# A nanobody interface on a histidine triad family protein from Agitococcus

The target was a histidine triad (HIT) family protein from Agitococcus, and the binder was a nanobody. Both chains are numbered sequentially from their first residue.

Target sequence: MPTIFEKIIAGQAPCHKIAETNLALAFLDIRPLSKGHTLVIPKRHSLDLLAIEQHDLFAVMDLAQQVAKRQMTVLAADGITVWQHNRKAGGQDVFHFHTHVIPRWNGKKLNRPAPLATQQELAALAQLLQF

Starting nanobody sequence: QVQLQESGGGLVQAGGSLRLSCKASGIILSSYATTWYRQAPGKERELVALISVGGDTLTVDSVKGRFTISRDNVQNTVYLEMNNLKPEDTAVYYCNALRPGSPDSYWGQGTQVTVSS

Where binding is said to change below, the change was computed, as were the structures themselves; nothing was measured.

## CDR2 beside the target's C-terminal helix

The first mutant carried p.Asp56Gln, in CDR2, and its computed binding went down. In the parent sequence, here the starting design, Asp56 packed against the target's helical Gln120. With glutamine the model no longer settled on a reliable binding arrangement. Glutamine is longer and uncharged, and may have suited this spot less well. Asp56 was kept.

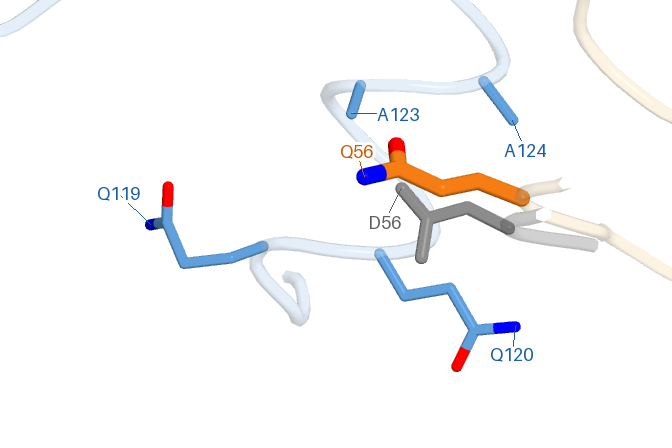
Close-up of p.Asp56Gln near target residues Gln119, Gln120, Ala123 and Ala124, with the old side chain in gray, the new one in orange and the target in blue. Throughout, dashed lines are the polar contacts of just the one model drawn; the text counts only contacts that most of the models share.

The next mutant, p.Ser52Tyr, also in CDR2, was predicted to diminish binding. Ser52 had rested against Ala124 and Gln127 on the same target helix. No dependable placement was modelled for the tyrosine variant, perhaps because a large aromatic ring was too bulky for a site occupied by a small side chain. The parent sequence retained Ser52.

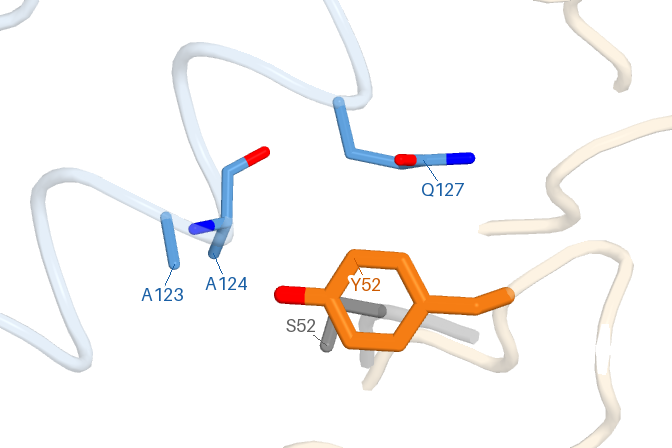
Close-up of p.Ser52Tyr with target residues Ala123, Ala124 and Gln127.

## CDR3 beside the target's C-terminal residues

In CDR3, p.Gly101Ser ranked lower than the parent sequence. Gly101 had made only slight contact with Gln130 and Phe131, in a loop at the target's C-terminus. The serine variant gave no trustworthy pose, so its new contacts cannot be described. Even a small added side chain may have been poorly accommodated here. Glycine stayed.

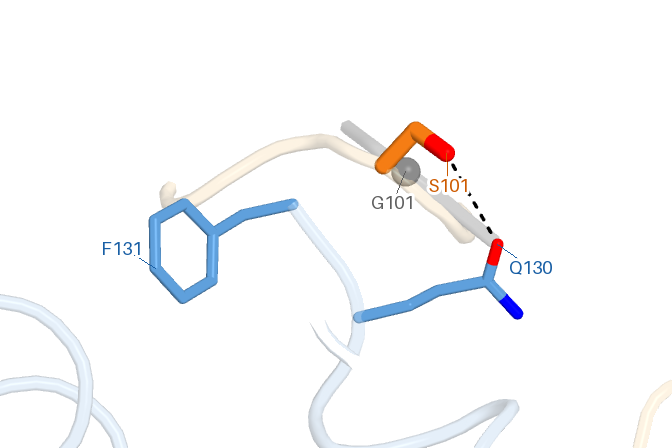
Close-up of p.Gly101Ser with target residues Gln130 and Phe131.

For p.Leu98Phe, also in CDR3, the modelled interface deteriorated. Leu98 had packed against the target's Leu128, one hydrophobic side chain against another. Phenylalanine is hydrophobic too, yet the model lost confidence in how the partners fitted together. The larger, flat ring was possibly a poorer match in size and shape than leucine. The mutation was not carried forward.

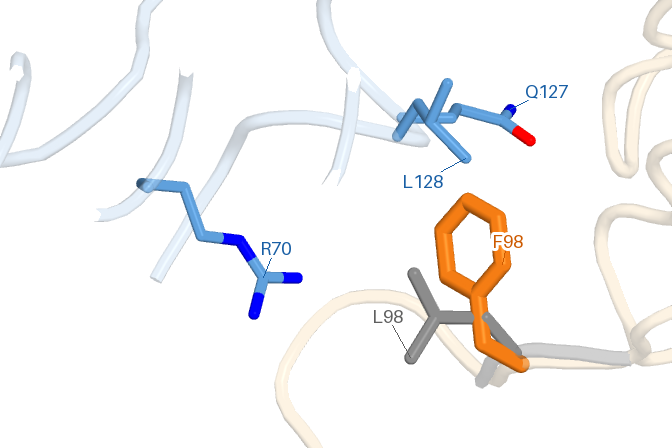
Close-up of p.Leu98Phe, with the variant laid onto the earlier design's pose, near target residues Arg70, Gln127 and Leu128.

## CDR1 near Gln127

The mutation p.Ala33Asp, in CDR1, was predicted to diminish binding. Ala33 had only grazed the target's Gln127. With aspartate, no binding arrangement was modelled with confidence. The new side chain was both larger than alanine and charged, and either property could have been unwelcome. Ala33 remained in the parent sequence.

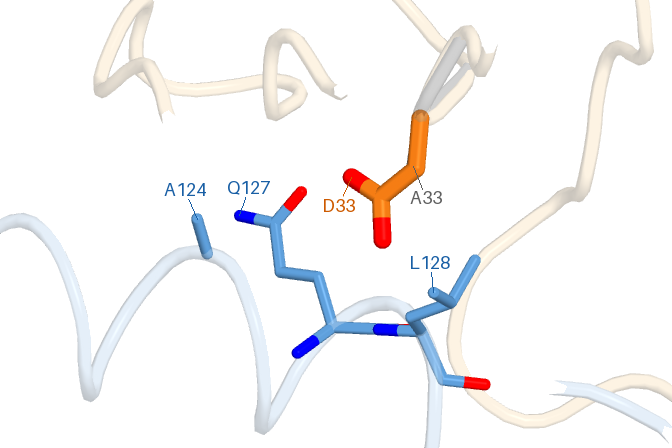
Close-up of p.Ala33Asp, with the variant laid onto the earlier design's pose, near target residues Ala124, Gln127 and Leu128.

At the same position, p.Ala33Pro also ranked lower. The starting point was again alanine's marginal contact with Gln127, and again the variant yielded no pose that could be relied on. Proline carries no charge, so charge alone cannot account for both results; greater bulk than alanine is a property the two replacements shared. The parent sequence was unchanged.

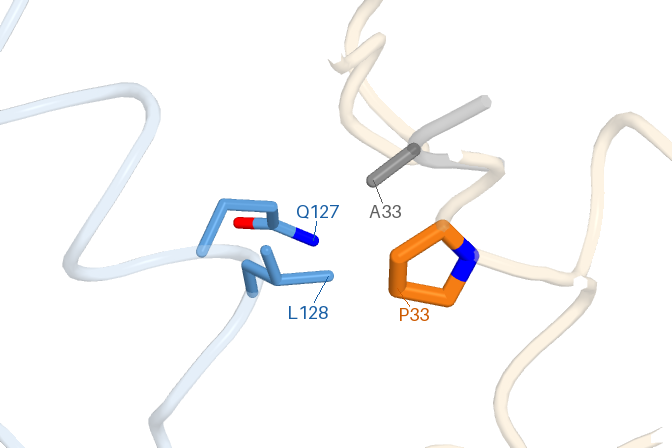
Close-up of p.Ala33Pro with target residues Gln127 and Leu128.

## CDR2 along the Gln120 to Leu128 stretch

With p.Ser52Thr, computed binding went up by a large margin, and the mutant became the new parent sequence. Serine and threonine both packed against the target's Ala124 and Gln127, so the listed contacts do not explain the size of the gain. Threonine keeps the hydroxyl and adds one methyl group, which may have filled the site slightly better.

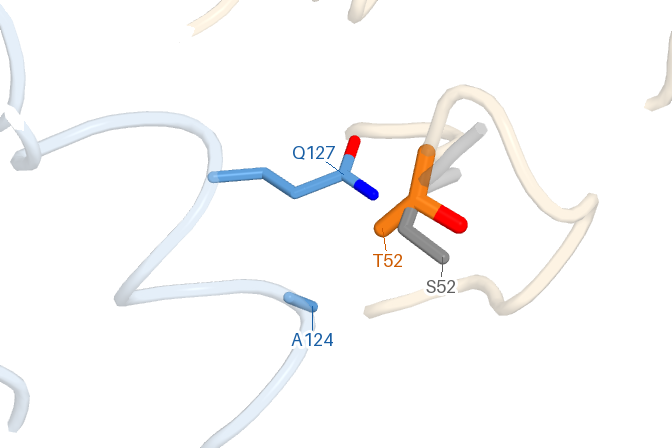
Close-up of p.Ser52Thr with target residues Ala124 and Gln127.

The mutation p.Asp56Gln was then repeated in the Thr52 background, where computed binding went down sharply. Asp56 now touched Gln120 only lightly, but its replacement again left the model without a confident arrangement. As before, glutamine's greater length or missing charge may have been at fault; the contacts do not separate the two. Asp56 was retained.

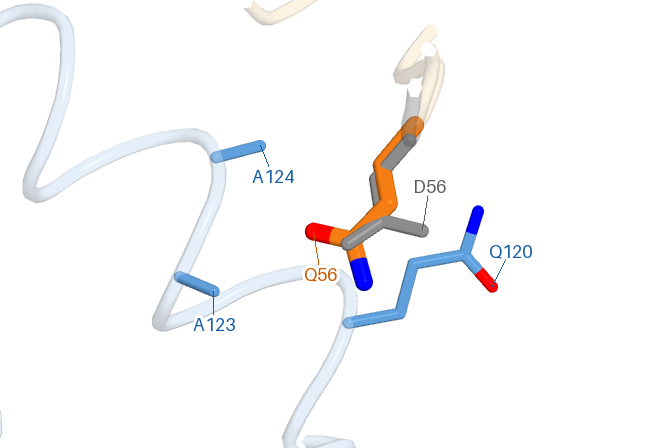
Close-up of p.Asp56Gln in the Thr52 background, with target residues Gln120, Ala123 and Ala124.

Next came p.Gly54Ser, for which the modelled interface deteriorated greatly. Position 54 itself changed little: glycine and serine each made a faint contact with the target's Gln127. Elsewhere, the binder's Pro100 lost its packing on Gln127. Glycine allows backbone shapes that other residues disfavor, so the substitution may have disturbed the loop, although the contacts do not prove this. Gly54 was kept.

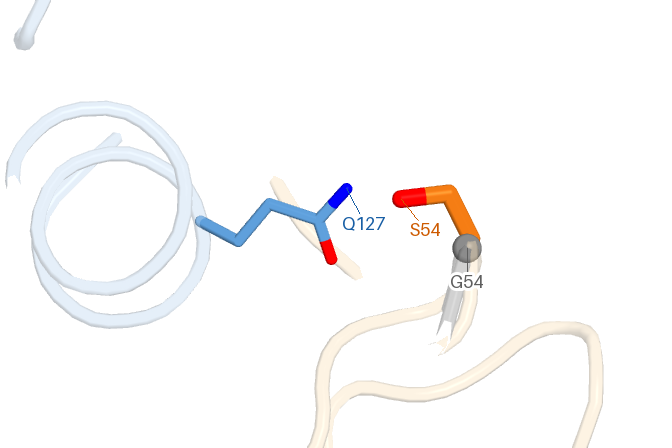
Close-up of p.Gly54Ser with target residue Gln127.

A large predicted loss of binding also followed p.Leu58Ile. Leu58, near the end of CDR2, had packed against the target's Glu121, Ala124 and Leu125. The isoleucine variant had no confidently modelled pose. Since the two side chains are equally hydrophobic in broad terms and the same in atom count, the difference probably lay in shape: isoleucine branches closer to the backbone. Leucine stayed.

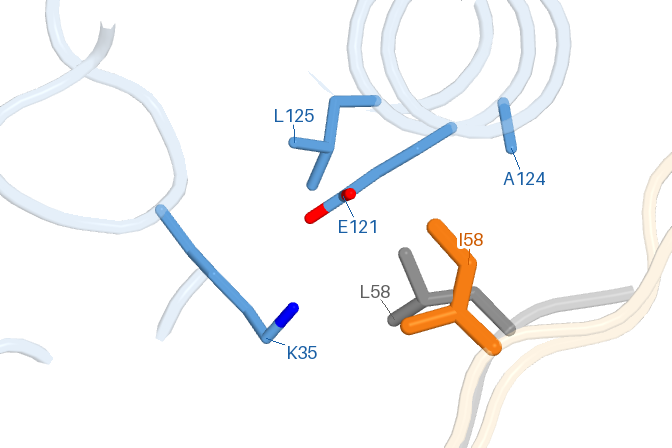
Close-up of p.Leu58Ile with target residues Lys35, Glu121, Ala124 and Leu125.

The mutant p.Val53Thr ranked higher and became the parent sequence, now with Thr52 and Thr53. Val53 had packed on the target's Gln127 while its backbone hydrogen-bonded to the same residue. Threonine preserved both interactions and added a side-chain hydrogen bond to Gln127. Nearly equal in size to valine but polar, it was probably better matched to this amide-bearing partner.

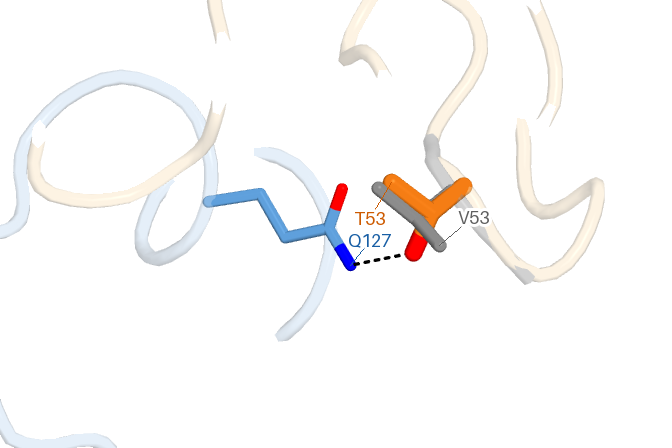
Close-up of p.Val53Thr with target residue Gln127.

## CDR3 between Arg70 and Gln130

For p.Ser102Thr, in CDR3, computed binding was essentially unchanged. Before and after, the backbone of residue 102 hydrogen-bonded to the target's Arg70, an interaction that does not directly depend on the side chain. Two contacts elsewhere disappeared, Leu58 with Ala124 and Pro100 with Gln130, without a clear effect on the ranking. The parent sequence kept Ser102.

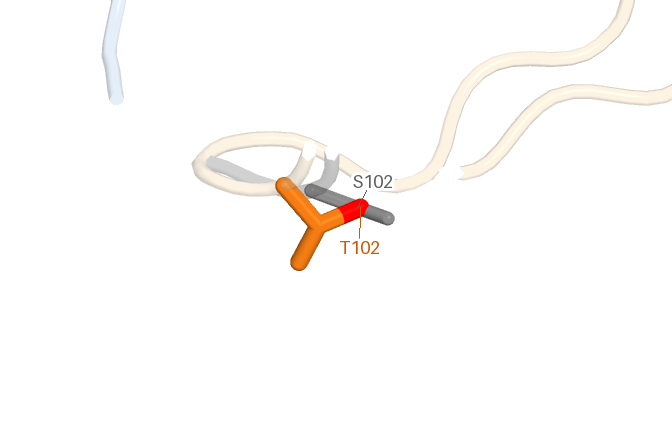
Close-up of p.Ser102Thr, where no target residue is close enough to be drawn.

The mutation p.Pro100Val was predicted to diminish binding. Both proline and valine packed against the target's Gln127 and Gln130, and the variant even gained a contact between the binder's Leu47 and the target's Leu128. The contacts therefore do not explain the loss. Proline's stiffer backbone may have helped to hold CDR3 in shape. Pro100 remained.

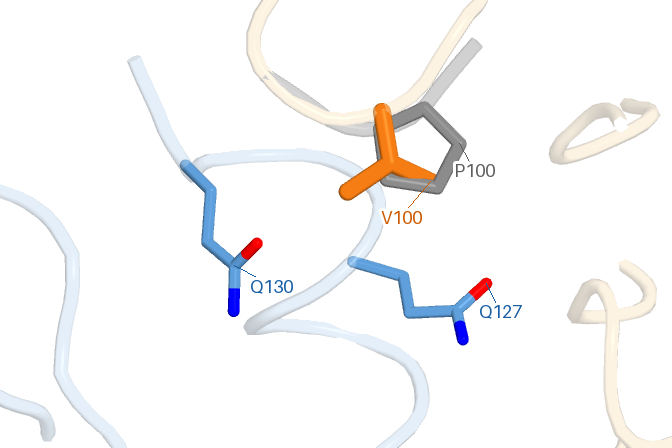
Close-up of p.Pro100Val with target residues Gln127 and Gln130.

## Position 52 beside Ala124

The mutant p.Thr52Ser, which restored the original serine while Thr53 was present, ranked about level with its parent. Both side chains packed on the target's Ala124 and Gln127. Nearby, Leu58 gained packing on Lys35 and lost it on Ala124. The advantage of threonine seen earlier was thus not reproduced in this background, and its extra methyl may matter only in some contexts. The parent sequence kept Thr52.

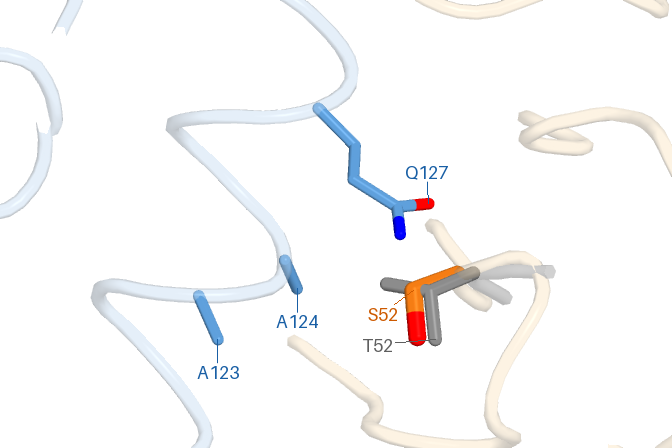
Close-up of p.Thr52Ser with target residues Ala123, Ala124 and Gln127.

## CDR3 at the edges of the site

With p.Gly101Tyr, computed binding went down by a wide margin. Glycine had scarcely met the target's Gln130 and Phe131, whereas tyrosine packed on both and hydrogen-bonded to Gln130. Three other contacts vanished, however: Leu58 with Ala124, Leu98 with Leu128, and Pro100 with Gln130. The bulky side chain probably won its local contacts at the expense of the surrounding fit. Gly101 was kept.

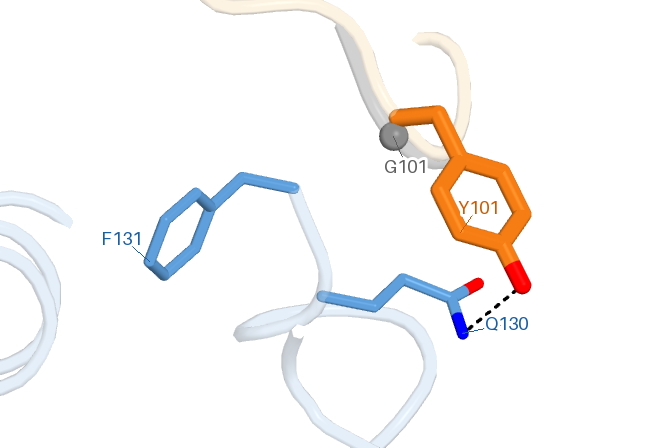
Close-up of p.Gly101Tyr with target residues Gln130 and Phe131.

The mutation p.Pro103Asp, also in CDR3, was predicted to boost binding, and it entered the parent sequence. Pro103 had lain at the margin of the target's Arg70, contributing little. Aspartate formed a salt bridge with that arginine, while Pro100 lost its packing on Gln130. The pairing of opposite charges plausibly outweighed the lost contact.

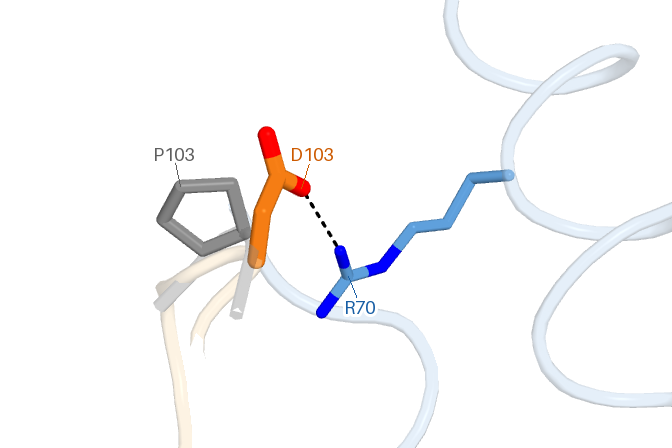
Close-up of p.Pro103Asp with target residue Arg70.

This mutant was the best design overall. It combined Ser52Thr, Val53Thr and Pro103Asp, and was predicted to bind far better than the starting nanobody.

Final nanobody sequence: QVQLQESGGGLVQAGGSLRLSCKASGIILSSYATTWYRQAPGKERELVALITTGGDTLTVDSVKGRFTISRDNVQNTVYLEMNNLKPEDTAVYYCNALRPGSDDSYWGQGTQVTVSS

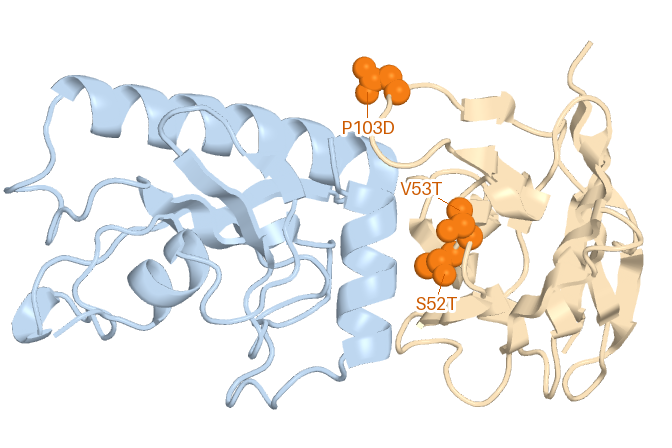
The whole final complex, with the target in pale blue, the binder in pale orange and the side chains that differ from the start as orange spheres.

## What this target wants from a binder

The predictions favor a binder whose CDR2 lies along the target's Gln120 to Leu128 stretch. Position 53 needs a small side chain that can hydrogen-bond to Gln127, and threonine served better than valine. Position 52 should stay small: tyrosine ranked lower, while the choice between serine and threonine depended on the background. Leucine is favored at 58 over isoleucine, aspartate at 56 over glutamine, and glycine at 54 over serine.

In CDR3, leucine at 98 is preferred to phenylalanine against Leu128, and proline at 100 to valine, for reasons the contacts leave open. Glycine at 101 is favored over both serine and tyrosine, even though tyrosine made more contacts of its own. An acidic residue at 103 suits Arg70. Close by, the backbone at 102 also reaches this arginine, and serine and threonine were equivalent there.

Some supporting contacts were never tested by mutation. In the final model, Asp61 formed salt bridges with Lys35 and Lys108, and the side chain of Tyr37 hydrogen-bonded to the backbone of Val74; keeping both is a reasonable precaution. The predictions advise against bulk at positions 52 and 101, against replacing Ala33 with aspartate or proline, and against judging a mutation only by the contacts it gains locally.